# Antibody mutations against an RNA polymerase alpha C-terminal domain protein

The target is an RNA polymerase alpha subunit C-terminal domain-containing protein from Streptosporangiaceae: MSTLIRESAAVLVAQSGLPDDHPIKALPGLTWHATKPLEKANPPIIMVEDLAARTDDELLQIPQFGQRRLDMVKSALLAALTEIAEKREQEHT

The starting antibody Fv, numbered sequentially along each chain: VH: EVQLLESGGGLVQPGGSLRLSCAASGFSLSVSIMMWVRQAPGKGLEWVSSIHLLVDLTFYADTVKGRFTISRDNSKNTLYLQMNSLRAEDTAVYYCARIKPSLSGSALYWGQGTLVTVSS VL: QSALTQPASVSGSPGQSITISCTGTSSNDLDEGYVSWYQQHPGKAPKLMIYDVNKRPSGVSNRFSGSKSGNTASLTISGLQAEDEADYYCSSFAGVFRRVFGTGTKVTVL

Computed backbone of the complex, before any changes:
Amino acid sequence: MSTLIRESAAVLVAQSGLPDDHPIKALPGLTWHATKPLEKANPPIIMVEDLAARTDDELLQIPQFGQRRLDMVKSALLAALTEIAEKREQEHT
Amino acid sequence: EVQLLESGGGLVQPGGSLRLSCAASGFSLSVSIMMWVRQAPGKGLEWVSSIHLLVDLTFYADTVKGRFTISRDNSKNTLYLQMNSLRAEDTAVYYCARIKPSLSGSALYWGQGTLVTVSS
Amino acid sequence: QSALTQPASVSGSPGQSITISCTGTSSNDLDEGYVSWYQQHPGKAPKLMIYDVNKRPSGVSNRFSGSKSGNTASLTISGLQAEDEADYYCSSFAGVFRRVFGTGTKVTVL
């Protein structure tokens, strides 16, 4: 079995501490290819709150948005979580 | 200043075990994303393992999966690589590196490396 | 299947420009990802020279530039200097938090 991030995108958005209106395309390490199918969804998925409103199964129904691209989005959310946590560590030193 | 210092390399027989350490200073390991990268003598860089330490999520190259375990001790600010069932092809300099999310996951900080030699 | 393809060596004279290519594989397609480049002098750890295809970390000379077209990334070194003689590796994602490196290119300054 390939390595999967078991937490849902919604859980990772909540764990990240990002503002609701944080653009998905501003997440670390995402290219336009991963975000474009989300932008073309109906309704469009543009901000992290739009991800949090959907289950992984619902996201996987989006045309051109499969498991690989979902994993890329989840990886970017995890990277953002570290970025916020590292910034907080710097502020306390 | 961010610094990474690997240790624990040495000579080991095939089938043996060895634990590498990567002592971190200048940042908190506990929230970081870290990796091990190896380089066989005269060869290129090969990714070995990564860990997201805040959520404890680990990844391994297929060549080491089941034999190597990445772990940490947050109280010592130290990353580990436990290497079991060692083979001659595991002979390499092993680097630890810190992945920076702000650089889209590139590794800005590297240790100096520690040599592991697997030989009869 | 695990390594990005790079030429084994590239050479140039001081002051010239050289370009190092990095081509993805079917399992490590560069078109959908970001690429970084590392410089490694003998006996030293790798140093990050380029991230996000074409961005330089603080302290890296603007003589180093990167680009990507489709499944091929390139590192260009302009104004070639003796200290640029080193090995260069491209790198990209290979799945979730996985990394893949290129086969490496030895740059020789003539």

All structures and changes in binding here come from computation, not from experiment.

## CDR-L1 and target R68

The first mutant is light E32D. This CDR-L1 glutamate forms salt bridges with target R68 and R69, rests against target H33 and makes a backbone hydrogen bond to target T31. The mutant is predicted to bind about as well as the start, which remains the incumbent. Aspartate keeps both salt bridges and trades the T31 and H33 contacts for target M72. Light D31 picks up H33, which may help offset the shorter side chain.

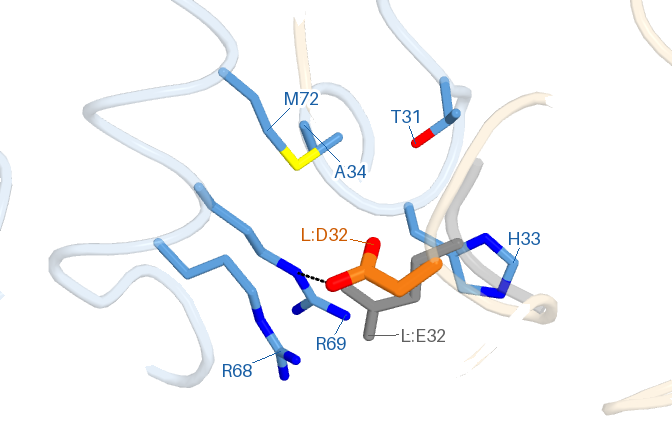
Light E32D near target T31, H33, R68, R69 and M72, with the old side chain gray, the new one orange and the target's residues blue. Dashes in these pictures mark polar contacts in a single prediction; the text goes by what most predictions agree on, which may be fewer bonds.

## CDR-H2, CDR-H3 and CDR-L3 along the target helix

Heavy L54I alters a CDR-H2 leucine that lies against target L81. It is predicted to improve binding and becomes the incumbent. Isoleucine touches the same residue, so the contacts don't explain the gain, though branching closer to the backbone may give a snugger hydrophobic fit.

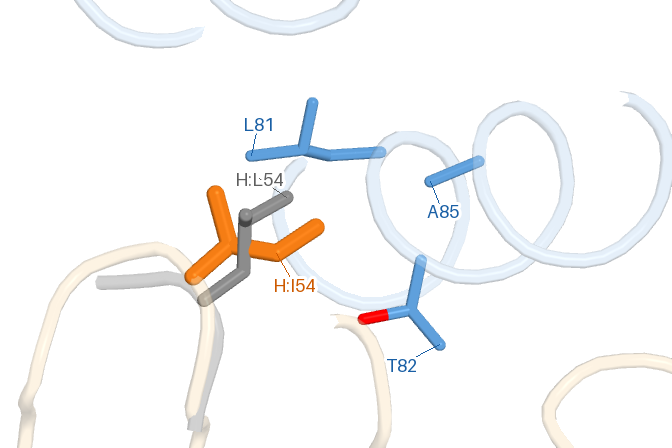
Heavy L54I beside target L81, T82 and A85.

Next come heavy H52L and heavy K100R together. H52, in CDR-H2, sits against target L78 and hydrogen bonds to both its backbone and target T82, while K100, in CDR-H3, forms a salt bridge with target E86. The pair is far inferior by the score and is dropped. Arginine preserves the salt bridge and leucine still meets L78, but both histidine hydrogen bonds disappear, as does the backbone bond from heavy V31 to T82. Leaving those polar groups unpaired is the likelier cause, although neither mutation is tested alone.

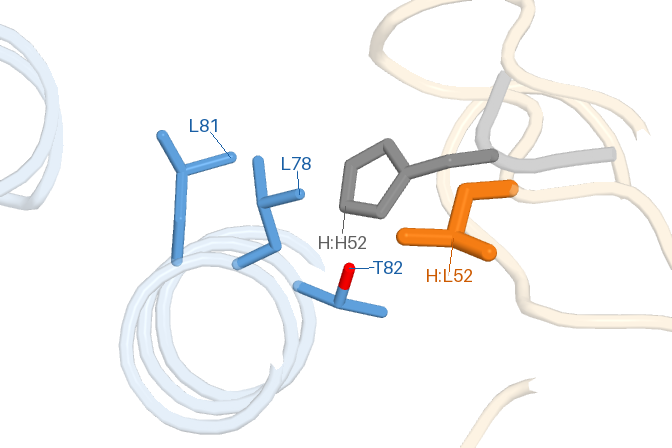
Heavy H52L with target L78, L81 and T82.

Light F97R replaces a CDR-L3 ring that nestles against target S75 and L78. The mutant is much less likely to bind, by the model, and is discarded. No reliable bound arrangement emerges, so there are no new contacts to read. A charged, flexible side chain is presumably a poor substitute for a ring covering a leucine.

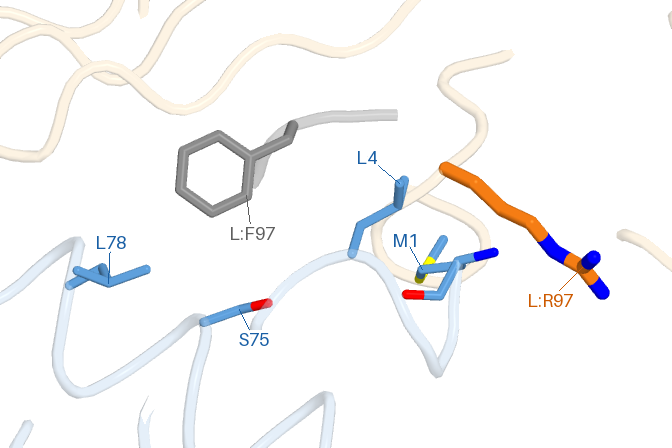
Light F97R laid onto the earlier design's pose, with target M1, L4, S75 and L78.

## CDR-H1 and the target's G29–T31 loop

Heavy S28N is combined with light Y34M. The CDR-H1 serine touches target E89, and the CDR-L1 tyrosine covers target G29, L30 and T31, hydrogen bonding to the L30 backbone. This mutant is expected to be a stronger binder, and both mutations join the incumbent. Asparagine adds a hydrogen bond to E89, while methionine covers the same loop without tyrosine's bond. The amide's new partner or methionine's adaptable shape could each help, and the credit can't be divided.

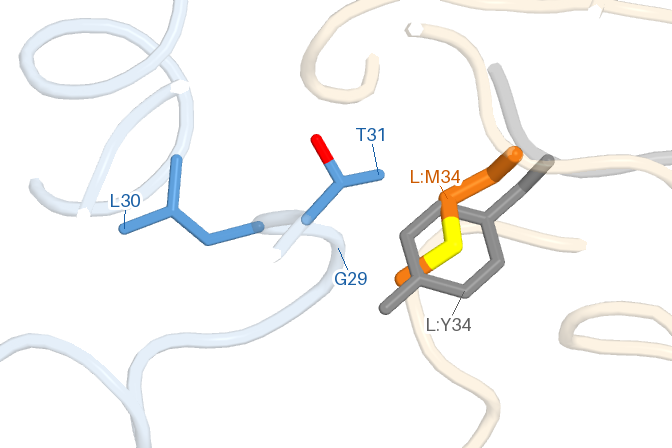
Light Y34M against target G29, L30 and T31.

## The heavy loops near target L81, T82 and G29

Heavy I54N puts an amide where isoleucine meets target L81. It is predicted to bind far worse, so isoleucine stays. The model cannot place this antibody on the target with confidence. Since leucine and isoleucine both support a complex and the similarly sized asparagine does not, the position seems to need hydrophobic character.

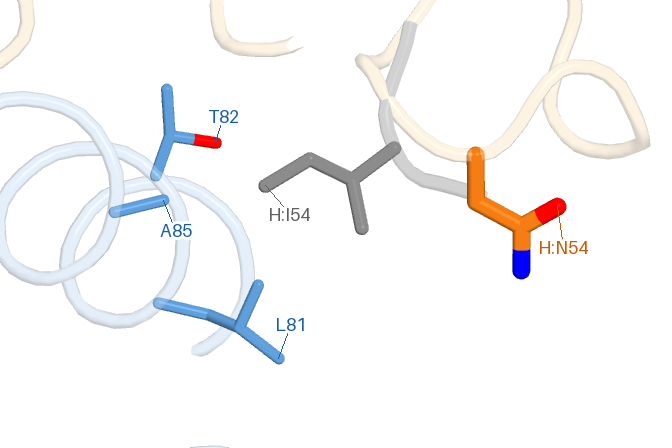
Heavy I54N with target L81, T82 and A85.

Heavy S32G removes a CDR-H1 side chain that only grazes target T82 and E86. By the score, it is level with the incumbent and is not kept. Glycine is equally peripheral, and despite small contact shifts elsewhere, the serine hydroxyl appears to contribute little.

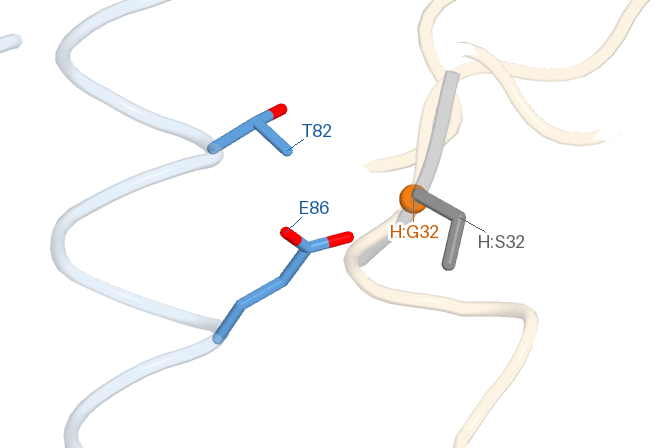
Heavy S32G near target T82 and E86.

In CDR-H3, heavy S104G changes a serine that, in the incumbent, just brushes target P28 and G29. Predicted binding hardly moves, and serine is retained. Glycine skims G29 and light M34 loses touch with target L30, apparently a tolerable loss.

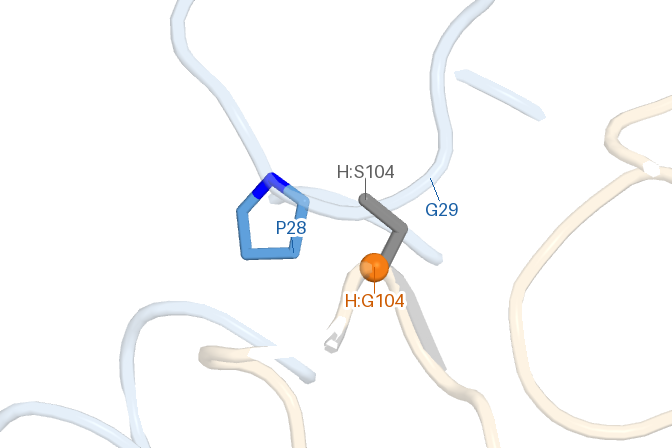
Heavy S104G next to target P28 and G29.

## CDR-L3 near target S75

Light G95N adds a side chain to CDR-L3, where glycine has only faint contact with target G29, M72 and S75. The mutant is superior by the score and takes over as the incumbent. Asparagine itself scarcely reaches S75. However, neighboring light V96 gains a backbone hydrogen bond to S75, heavy H52 meets target L81 and light E32 settles against target R68, while light D31 loses a backbone bond to target H33. The benefit may be indirect, with a less flexible residue holding the loop in a useful shape.

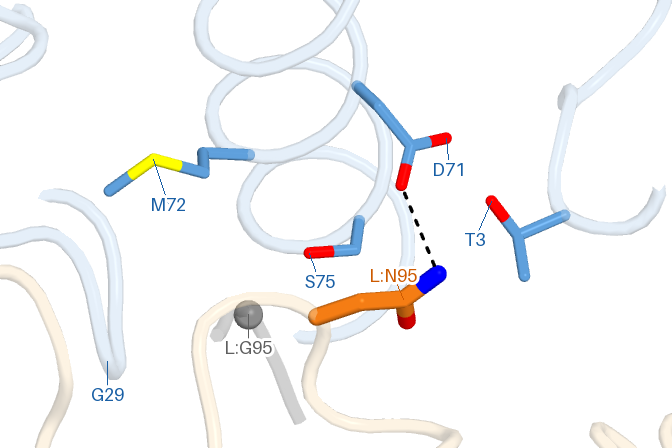
Light G95N among target T3, G29, D71, M72 and S75.

## The acidic end of the helix and the target's N-terminus

Heavy N28D comes with heavy R98K. N28 hydrogen bonds to target E89, and R98, in CDR-H3, forms a salt bridge with target E86. The model finds the pair about as likely to bind as the incumbent, and neither is adopted. Aspartate brings a like charge close to E89, and K98 maintains the bridge to E86 while heavy K100 loses its own. These changes look unfavorable, so the contacts don't explain the even result.

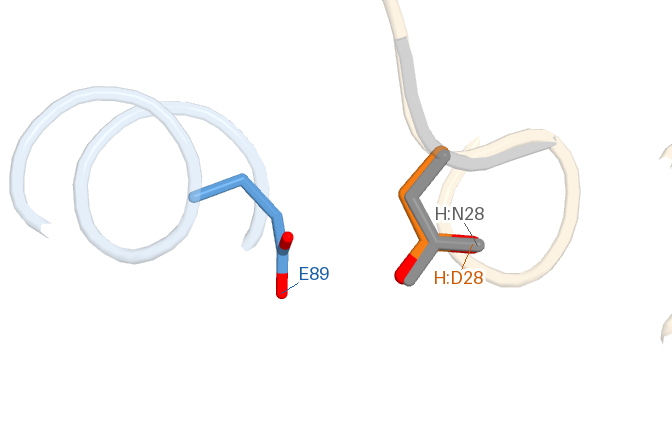
Heavy N28D facing target E89.

Another mutant pairs heavy S104A with light R98S. The serine is marginally in contact with target G29, and the CDR-L3 arginine has no consistent partner in the incumbent. No real change in binding is predicted, and both are left out. Alanine stays at the fringe of G29, and the new serine lightly touches target M1 and T3. At target S75, light N95 gains contact as light V96 loses its hydrogen bond, so that bond alone probably doesn't account for the G95N gain.

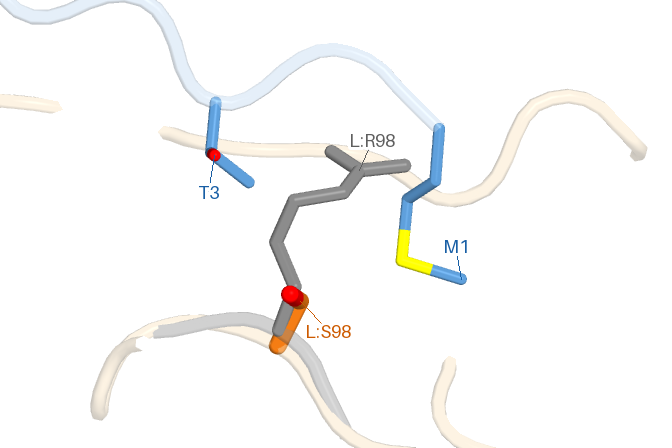
Light R98S near target M1 and T3.

Heavy V31L enlarges a CDR-H1 valine that leans on target A85 and hydrogen bonds through its backbone to target T82. It is expected to be neither stronger nor weaker as a binder, and valine stays. Leucine reaches both A85 and target E89, but the T82 bond goes, as does the bond from heavy N28 to E89. The extra packing may balance those losses.

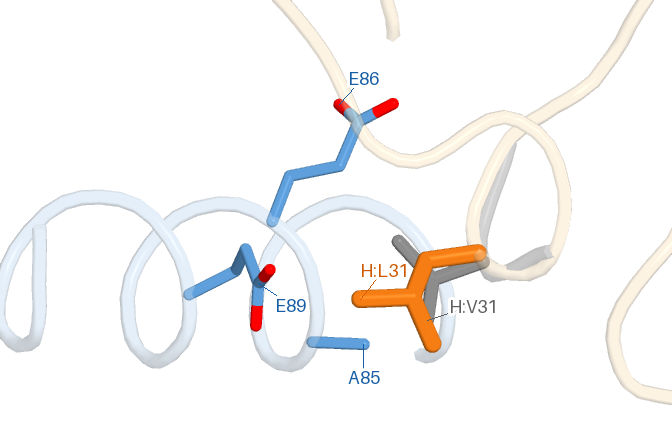
Heavy V31L with target A85, E86 and E89.

Heavy V31N gives that same valine, with its A85 and T82 contacts, a polar replacement. It too ties by the score and is passed over. Asparagine keeps the A85 contact without the T82 bond. Unlike heavy position 54, this site accepts an amide, perhaps because it is more exposed to water.

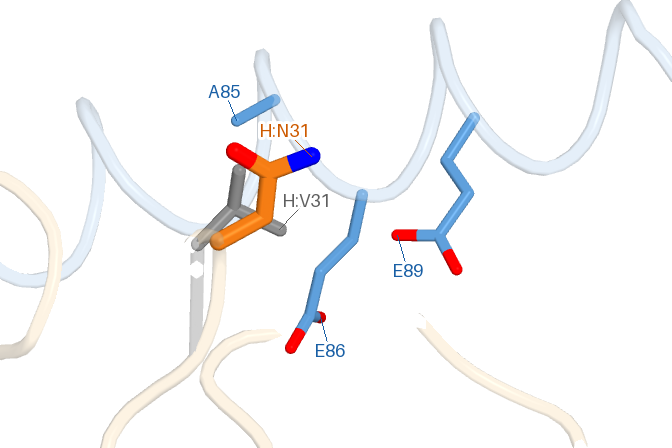
Heavy V31N with target A85, E86 and E89.

## The light loops around target R68 and S75

Light G33D adds an acid to CDR-L1, where glycine hardly touches target T31. The mutant is predicted to bind much like the incumbent, which stands. Aspartate forms a salt bridge with target R68, while light E32 loses its packing against that arginine. R68 already has acidic partners, so another may add little.

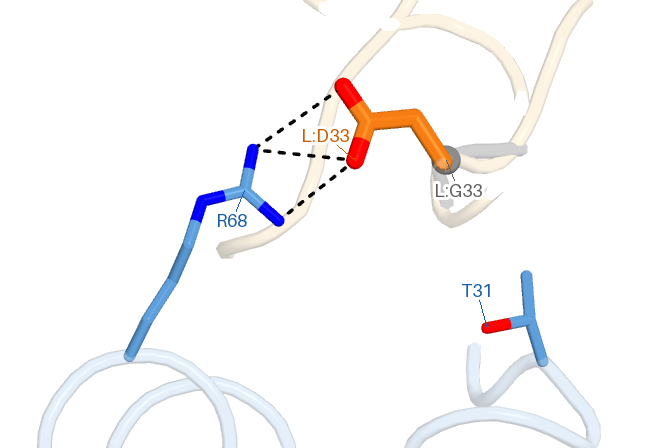
Light G33D near target T31 and R68.

Light E32S and light A94S are made together. E32 has salt bridges to target R68 and R69, a backbone bond to target T31 and contact with target H33, while A94, in CDR-L3, touches target M72. They are predicted to leave binding essentially unchanged and are not carried forward. S32 keeps the T31 and H33 contacts and hydrogen bonds to R68, and S94 still meets M72. The lost salt bridges seem dispensable in this pairing, perhaps because surface ion pairs compete with water.

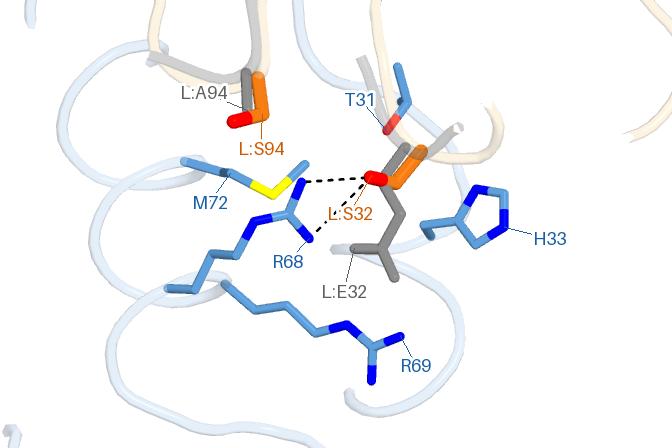
Light E32S and A94S with target T31, H33, R68, R69 and M72.

Light F97Y adds a hydroxyl to the ring lying against target S75 and L78. This is predicted to impair binding, so phenylalanine stays. Tyrosine hydrogen bonds to the backbone of target S75 and A79 but loses L78, and heavy H52 loses contact with target L81. Taken with F97R, this suggests that nonpolar cover for L78 is worth more here than extra polar bonds.

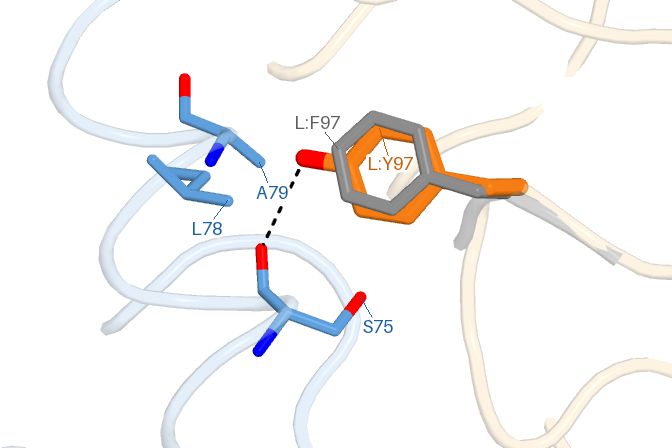
Light F97Y against target S75, L78 and A79.

## CDR-L1 and CDR-H2 at the margins

Light D31G removes a CDR-L1 acid that makes only glancing contact with target H33. By the model, it is no more or less likely to bind, and the incumbent is unchanged. Glycine is just as loosely engaged, suggesting that the aspartate does little, although light E32 loses some packing on target R68.

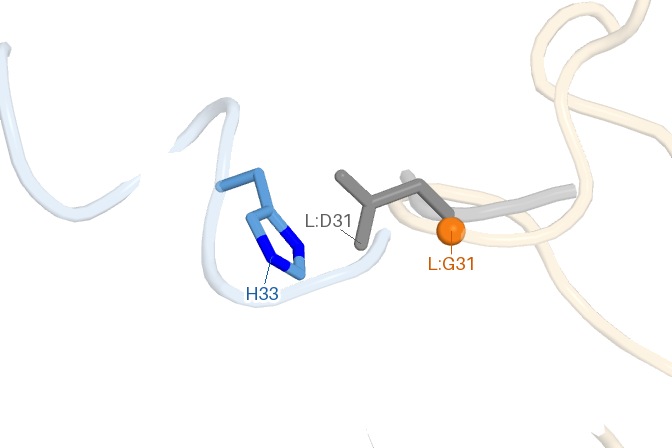
Light D31G beside target H33.

Heavy L57P is paired with light D29G. The CDR-H2 leucine rests on target I5, and the CDR-L1 aspartate forms a salt bridge with target R68. The mutant is expected to be a weaker binder and is set aside. Proline leaves I5 and only brushes target L78, glycine has no stable partner, and heavy H52 slips off target L81. Lost hydrophobic contact, a loop distorted by proline or the missing salt bridge could each be responsible.

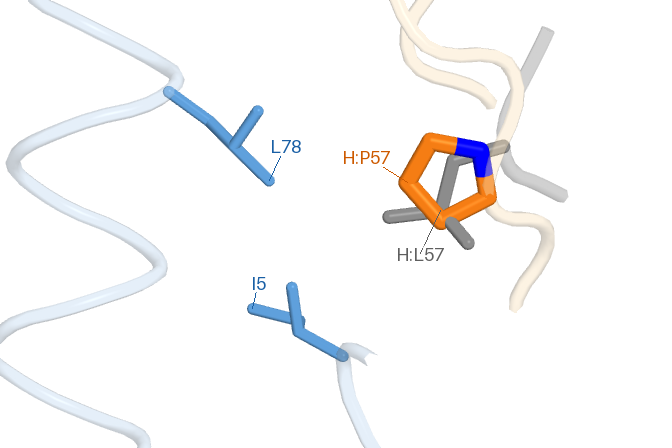
Heavy L57P with target I5 and L78.

## What this target wants

The best design carries heavy S28N and L54I with light Y34M and G95N. It is predicted to bind far better than the start, with a confidently modelled interface: VH: EVQLLESGGGLVQPGGSLRLSCAASGFNLSVSIMMWVRQAPGKGLEWVSSIHLIVDLTFYADTVKGRFTISRDNSKNTLYLQMNSLRAEDTAVYYCARIKPSLSGSALYWGQGTLVTVSS VL: QSALTQPASVSGSPGQSITISCTGTSSNDLDEGMVSWYQQHPGKAPKLMIYDVNKRPSGVSNRFSGSKSGNTASLTISGLQAEDEADYYCSSFANVFRRVFGTGTKVTVL

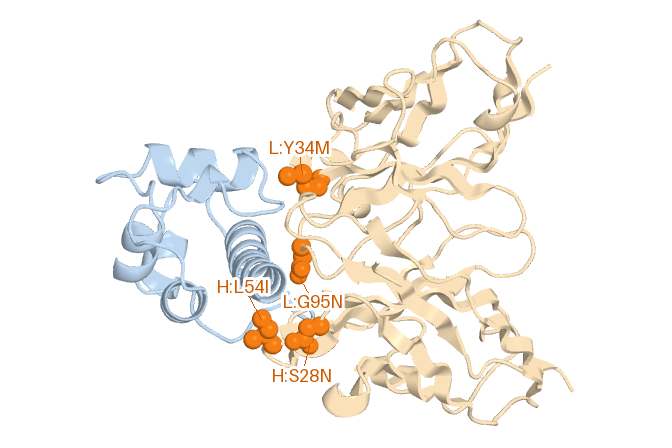
The whole final complex, with the target pale blue, the binder pale orange and the side chains that differ from the start as orange spheres.

The predictions favor nonpolar cover for target L78 and L81: phenylalanine at light 97, and a branched hydrophobic residue at heavy 54, where isoleucine beats leucine. Heavy H52 hydrogen bonds to the same helix and heavy L57 covers target I5. Both look worth keeping, though each is changed only in a double mutant.

Around that core, the favored design has asparagine at heavy 28 facing target E89, basic residues at heavy 98 and 100 facing target E86, and methionine at light 34 over the target's G29–T31 loop, with the asparagine and methionine supported only as a pair. Asparagine is preferred to glycine at light 95, possibly for loop shape. Acidic CDR-L1 residues complement target R68 and R69, but an additional acid brings no predicted gain. Heavy 31, 32 and 104 and light 31 and 32 tolerate the substitutions tried.

Above all, the predictions argue against polar or charged replacements at heavy 54 and light 97, even when, as with tyrosine at light 97, they bring new hydrogen bonds.